The target is TsaE, a tRNA threonylcarbamoyladenosine biosynthesis protein from Bacteroidota: MAADNEIIVQSVLALDEVASRILNTYPDSRVFAFHGSMGAGKTTLIKSLCKQLGVDATVSSPTFTIINEYVAEDGIYIYHFDFYRLKSAREAFDTGAADYLSGGGYCFIEWPEVAPEILPDGTIHISILPGSGESERLILIGHSIAASAD

The starting design is a minibinder of 82 residues: RRLSKEEREEIIREAEEKGLLGHGPYIYGMKLLEMFPPEEFREFYRKFRDLLAKAVAQPNAEAVRPYWEAIVALAKEAHAAQ

The predicted pose of the binder on its target:
Amino acid sequence: MAADNEIIVQSVLALDEVASRILNTYPDSRVFAFHGSMGAGKTTLIKSLCKQLGVDATVSSPTFTIINEYVAEDGIYIYHFDFYRLKSAREAFDTGAADYLSGGGYCFIEWPEVAPEILPDGTIHISILPGSGESERLILIGHSIAASAD
Amino acid sequence: RRLSKEEREEIIREAEEKGLLGHGPYIYGMKLLEMFPPEEFREFYRKFRDLLAKAVAQPNAEAVRPYWEAIVALAKEAHAAQ
Repeated sequence: MAADNEIIVQSVLALDEVASRILNTYPDSRVFAFHGSMGAGKTTLIKSLCKQLGVDATVSSPTFTIINEYVAEDGIYIYHFDFYRLKSAREAFDTGAADYLSGGGYCFIEWPEVAPEILPDGTIHISILPGSGESERLILIGHSIAASAD
Repeated sequence: RRLSKEEREEIIREAEEKGLLGHGPYIYGMKLLEMFPPEEFREFYRKFRDLLAKAVAQPNAEAVRPYWEAIVALAKEAHAAQ
């Protein structure tokens, strides 16, 4: 049933439960890409994920700094990327993001469509879409699809 | 920021070419969805959302294909109605 990859929340205020579910469902995953329009709740969900991983610091979108770094409770690094202001995939590679994505720390990526080429195959994709009501959100979760031989 | 007609056509073409590869459904699904503001295209959003949810639940590109083809057709139909 497709319900396991779909979560309906009444508002972005309910994202702590979604964050907990993501971490419990994907305990071995580290790279998560967040899709959604501006204001959809991407940064709010990332704040919830960071909080559950034990980050004490204030978490904000790194729109201008591109990459913000935090330390989780167990000493694992968390890297929060925001590609919004980048003009190309080449600029994303020039930031050194690929090294972070392969380094074993958590990676939370906003605006991944700017540089899809940088994303590892095992990336967990989280899409936040408008629901039926103004405050409601539909959250879709999945993995990359195997490339066609064609 | 509003996309030109040519920019929307380019996104549709890219979705046809790349949407069944790797991260494609998430990348191009969101790009297609953003072309049509939800307050003006509520029926489109409902249909697209349902199709995308089915597509991203599939285990491989062959299983995704019929849902993805429907998504692209829906986007073309909405674009042509502009």

The site on the target spans strand residues E6, H35, H125, L129, L138 and L140, a helical patch from P112 to P116, and loops that include P130 and the tail from S144 to S148. All structures and outcomes here are computed, and none comes from a laboratory measurement. Each candidate is made from, and compared with, the best design so far, called the baseline. Mutated positions always belong to the binder.

What happens with A to E at position 61, in helix 4?

Predicted binding is stronger. A61 only grazes the target's I145 and A146, whereas E61 makes a backbone-to-backbone hydrogen bond with A146, rests against A147 and hydrogen bonds to the backbone of S148. Glutamate appears to help secure the target's tail, and it joins the baseline.

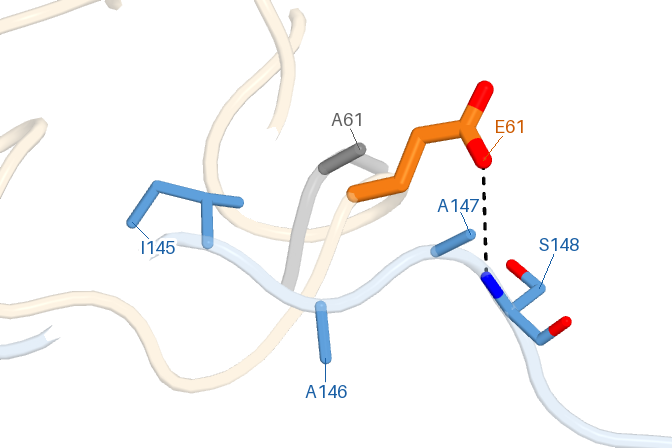
A to E at position 61 beside I145 to S148, with the old side chain gray, the new one orange and target residues blue. Here and below, any dashes link polar atoms that lie close in one sampled model; the text follows the consensus of the predictions, so the two can differ.

How does Y to K at position 26, in helix 2, fare?

The predicted effect is strongly negative. The tyrosine lies against the target's H35, H125, G142 and H143 and hydrogen bonds to the H143 backbone. Lysine keeps only H125, and binder residues M30, L52 and V64 also lose contacts. A thin, charged chain probably cannot replace a broad ring here.

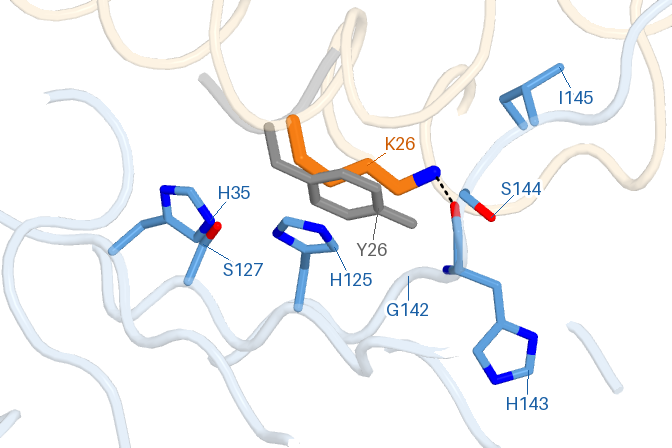
Y to K at position 26, with target residues including H35, H125, G142 and H143.

What about P to M at position 25, also in helix 2?

Predicted binding is essentially unchanged. Both side chains touch the target's I145, suggesting that either nonpolar group serves. The binder's E61 gains contact with I145 but loses its bond to S148, while V64 leaves I145. The baseline keeps proline.

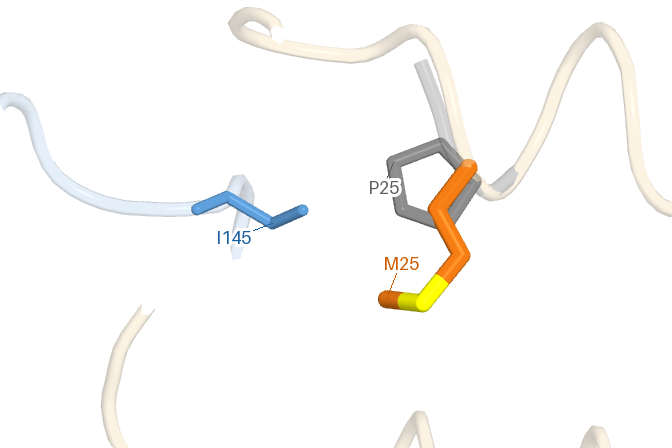
P to M at position 25, beside the target's I145.

What comes of A to H at position 53, in helix 3?

This is computed to be highly unfavorable. Histidine retains alanine's contacts with the target's E6 and L140 and adds hydrogen bonding to N5. The contacts alone do not explain the drop, though the ring may be too bulky for this spot.

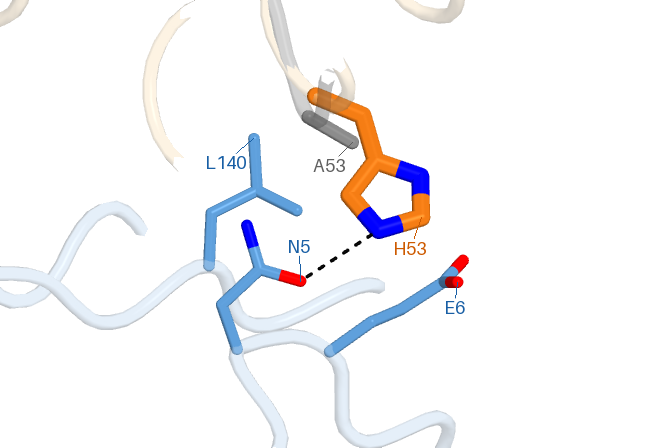
A to H at position 53, with the target's N5, E6 and L140.

And E to Y at position 61?

Predicted binding is much weaker. The glutamate's hydrogen bonds to the target's A146 and S148 disappear, along with its contact with A147. Tyrosine merely brushes I145 and A146, as alanine does, so size alone does not seem to engage the tail.

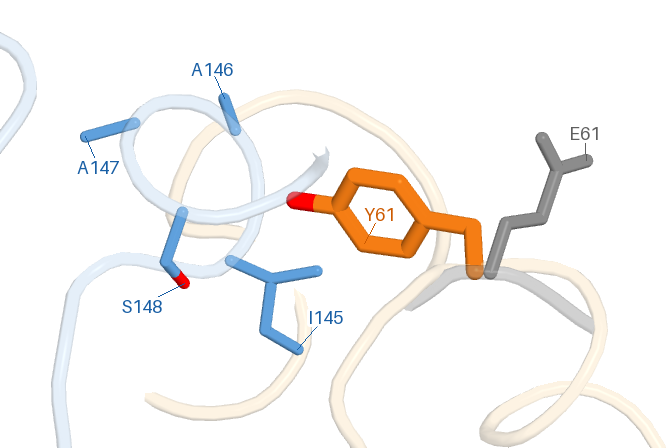
E to Y at position 61, beside the target's I145 to S148.

Where does E to Y at position 34, in helix 2, lead?

It is predicted to diminish binding sharply. E34 has no lasting target contact, while tyrosine reaches G36 and S37 and hydrogen bonds to the G36 backbone. However, the binder's M30 loses G36, L52 loses L140, and E61 loses its bond to A146. The new ring may nudge the binder out of position.

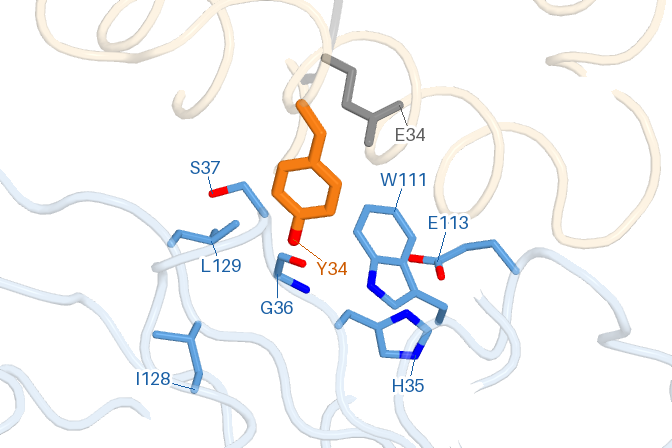
E to Y at position 34, with target residues including H35, G36 and S37.

What does A to R at position 53 do?

The predicted effect is negative, by a wide margin. Where alanine simply touches the target's E6 and L140, arginine forms a salt bridge with E6 and lies against L138 and L140. The binder's H23 and K31 gain contacts, but E61 loses its hydrogen bonds to the tail. Together with histidine, this suggests that the position needs a small residue.

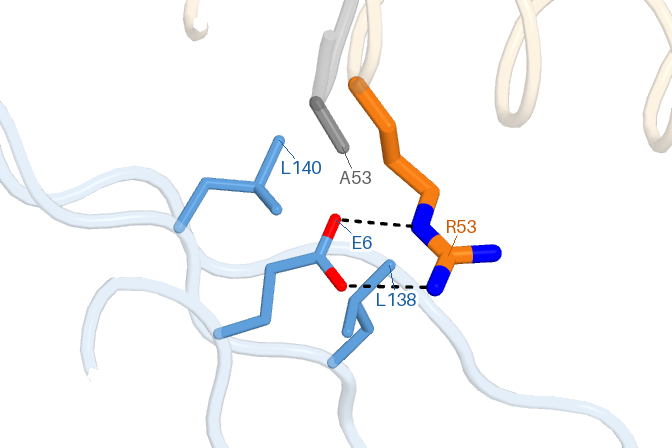
A to R at position 53, with the target's E6, L138 and L140.

What if Y to L at position 26, E to A at position 34 and L to M at position 52 come together?

Predicted binding is far weaker. L26 retains only H125 of the tyrosine's target partners, M52 in helix 3 scarcely reaches L140 where leucine sits against it, and position 34 has no stable contact either way. The loss at position 26 echoes the lysine candidate, but no single mutation can be blamed.

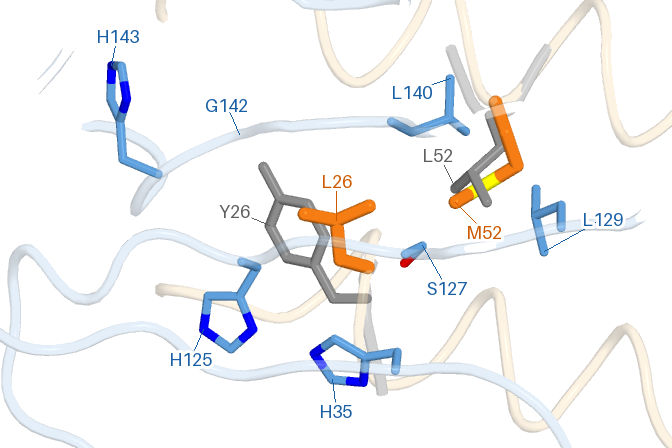
Y to L at position 26 and L to M at position 52, with target residues including H35, H125 and L140.

How about G to P at position 22, H to E at position 23 and Y to W at position 45?

The combination is computed to be very unfavorable, and it yields no reliable binding arrangement. In the baseline, loop residue G22 bonds backbone to backbone with the target's I145, H23 hydrogen bonds to L119, P120 and H125, and Y45 touches P130. Proline lacks a backbone NH and glutamate brings a charge near the target's D121, but these remain only possible causes.

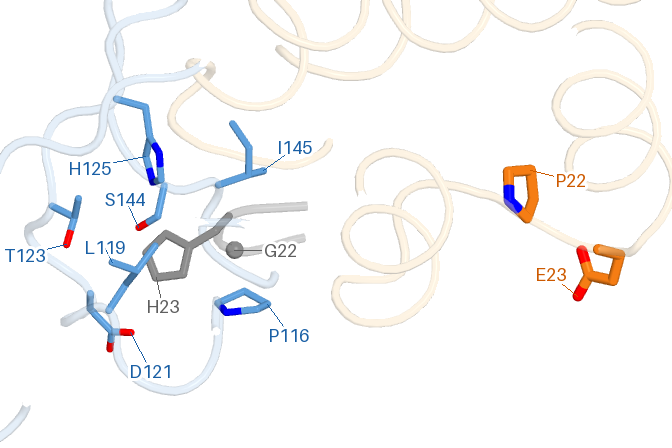
H to E at position 23 and G to P at position 22, overlaid on the baseline's pose near the target's L119, D121, H125 and I145.

What follows from L to F at position 21, L to V at position 52 and E to D at position 62?

Together they are predicted to diminish binding greatly. In its loop, F21 gives up leucine's contact with the target's A147. The shorter V52 hardly reaches L140, and D62 loses a faint touch on S148. The binder's Y45 also leaves P130. Thinner packing is a plausible cause, though the mutations cannot be separated.

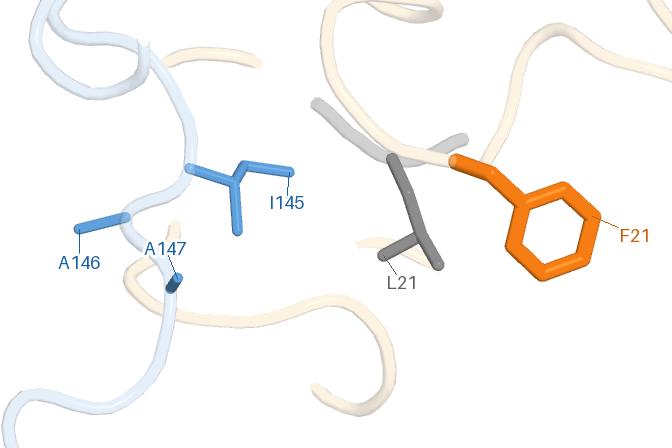
L to F at position 21, beside the target's I145, A146 and A147.

What is the result of E to K at position 34, Y to L at position 45 and R to Q at position 49?

The predicted effect is heavily negative, and the binder cannot be placed with confidence. In the baseline's helix 3, Y45 meets the target's P130, while R49 lies along L129 and L138 and hydrogen bonds to the P130 backbone. Smaller residues might fall short of this patch, but the charge reversal at position 34 could also contribute.

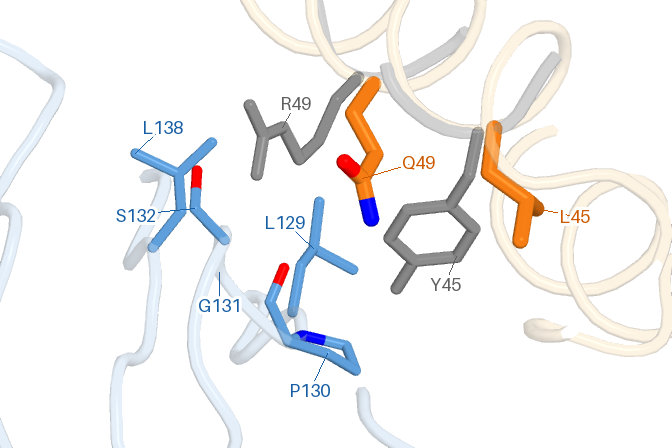
R to Q at position 49 and Y to L at position 45, overlaid on the baseline's pose near the target's L129, P130 and L138.

How does H to R at position 23, early in helix 2, turn out?

Predicted binding is substantially weaker. Histidine hydrogen bonds to the target's H125 and to the backbones of L119 and P120. Arginine still touches L119 and H125, but bonds to the backbones of P116 and L119, abandoning the bonds to P120 and H125. The compact ring probably matches these partners better than a long chain does.

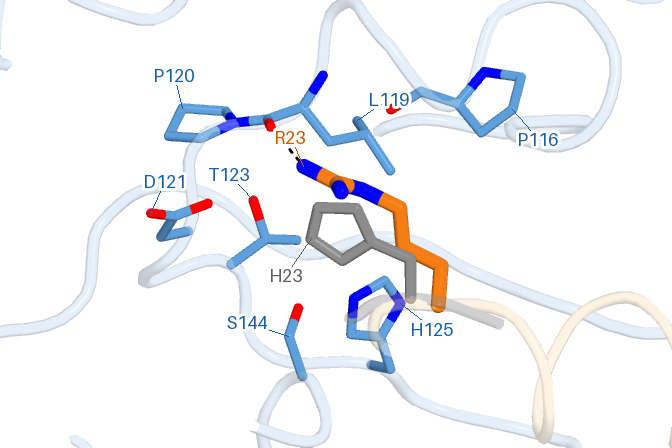
H to R at position 23, with target residues including P116, L119, P120 and H125.

What about N to D at position 60, in the loop before helix 4?

This is computed to be strongly unfavorable, with no dependable placement of the binder. N60 only skims the target's I145 and A146, so its contacts offer little explanation. An added negative charge beside the binder's E61 and E62 might disturb the loop.

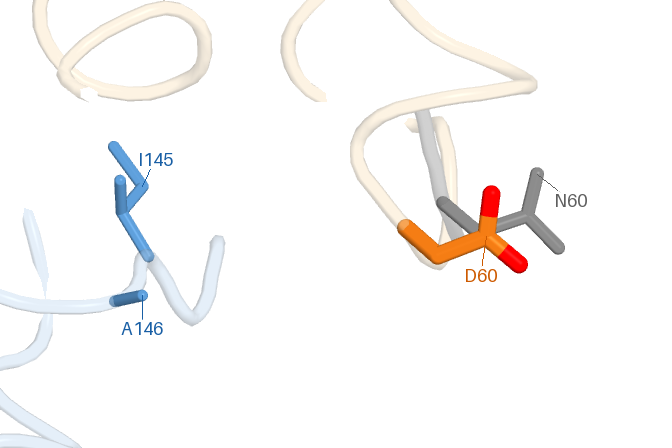
N to D at position 60, near the target's I145 and A146.

And E to L at position 62, in helix 4?

Predicted binding is much weaker. E62 makes only glancing contact with the target's S148, and leucine has no persistent contact. So small a difference does not account for the outcome.

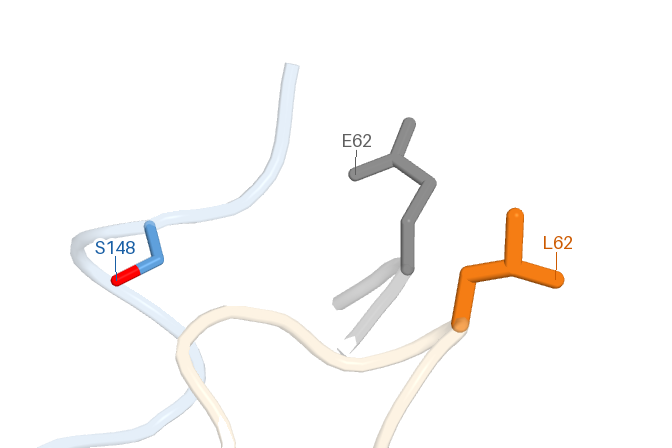
E to L at position 62, near the target's S148.

What happens with M to T at position 30, in helix 2?

The predicted effect is negative. Methionine spans the target's H35, G36 and L129, while threonine keeps only L129. The binder's E34 picks up S37, but A53 loses L140. The short, branched side chain seems to lack the necessary reach.

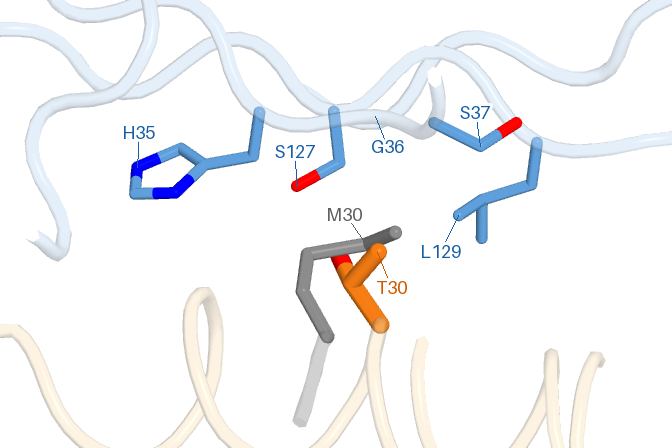
M to T at position 30, with target residues including H35, G36 and L129.

How do L to N at position 33, R to K at position 49 and L to A at position 52 fare together?

They are predicted to diminish binding severely, leaving the bound arrangement uncertain. The original residues cover the target's L129, L138 and L140, and R49 also bonds to the P130 backbone. Less cover for these leucines is a likely cause, though each mutation's share is unknown.

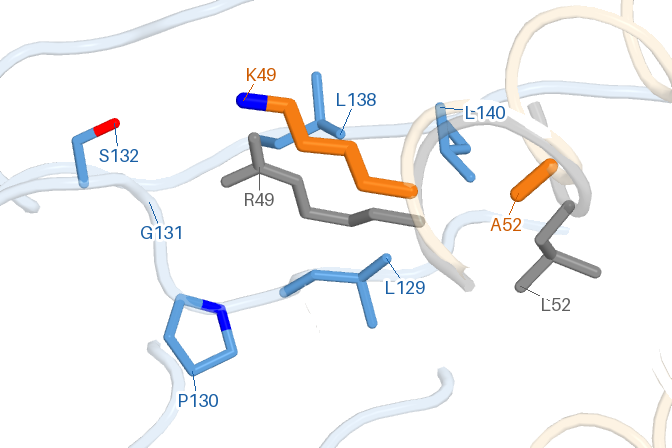
R to K at position 49 and L to A at position 52, overlaid on the baseline's pose near the target's L129, P130, L138 and L140.

What comes of L to Y at position 20, L to Y at position 21 and K to R at position 31?

The set is predicted to boost binding. Both loop tyrosines only graze the target's I145, as L20 does, and L21's contact with A147 is gone. In helix 2, R31 hydrogen bonds to the backbone of the target's E113, where lysine has no regular partner. The binder's M30 trades L129 for E113, and N60 meets S148 as E61 loses its bond there. No mutation can be credited individually, and all three enter the baseline.

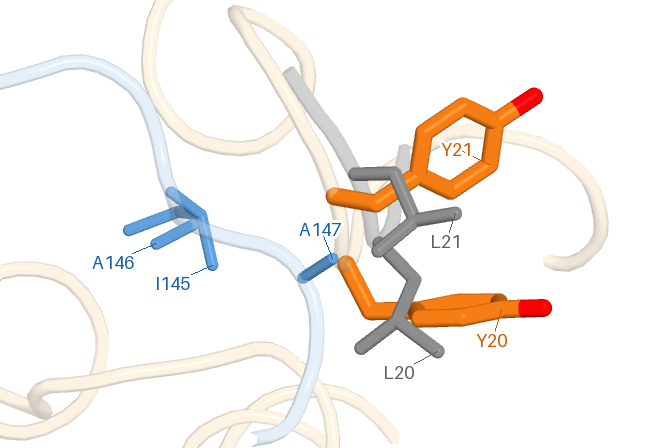
L to Y at positions 20 and 21, beside the target's I145, A146 and A147.

What does I to L at position 12, in helix 1, do?

Predicted binding is stronger. Neither residue has a sustained contact with the target, although the binder's P38 now meets P130. The effect is presumably indirect, perhaps through packing within the binder. This mutation is carried forward.

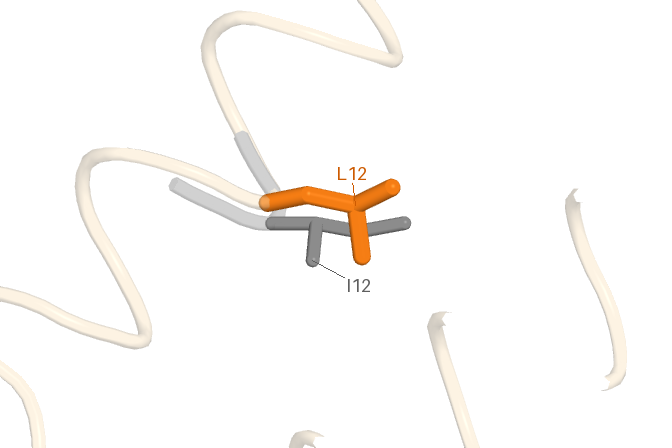
I to L at position 12, with no target residue near enough to be drawn.

That candidate is the best overall, with a confidently modelled interface and far stronger predicted binding than the start. It carries L12, Y20, Y21, R31 and E61: RRLSKEEREEILREAEEKGYYGHGPYIYGMRLLEMFPPEEFREFYRKFRDLLAKAVAQPNEEAVRPYWEAIVALAKEAHAAQ

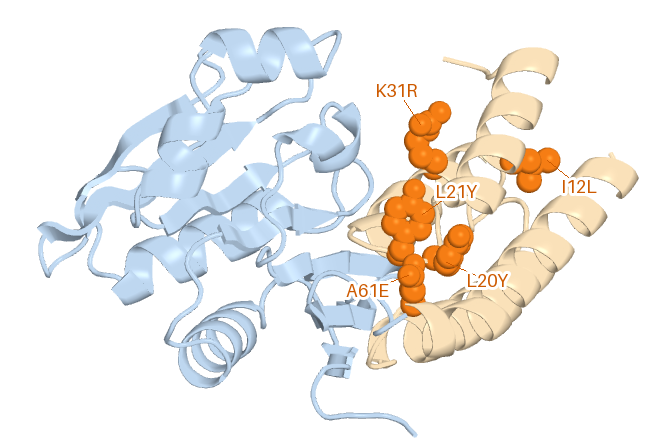
The final complex, with the target pale blue, the binder pale orange and side chains that differ from the start as orange spheres.

What, then, does this target want from a binder?

In helix 2, the predictions favor a histidine at position 23 that bonds to the target's L119, P120 and H125, a tyrosine at 26 across H35, H125 and H143, and a long nonpolar chain at 30 reaching H35 and G36. Position 25 accepts proline or methionine against I145. In helix 3, they favor a small residue at 53 beside L140. Y45, R49 and L52 cover the target's P130, L138 and L140, though they are changed only in groups.

The target's tail is held largely through backbone hydrogen bonds from the binder's G22, E61 and E62, with glutamate preferred at 61 and 62. The predictions also favor L12 and the combination of Y20, Y21 and R31, although R31's bond is not seen in the final model.

They disfavor bulk at position 53, tyrosine at 34 or 61, arginine at 23, lysine at 26, threonine at 30, aspartate at 60 and leucine at 62. A new hydrogen bond or salt bridge is not enough by itself, and seems to help only when the rest of the binder stays well seated.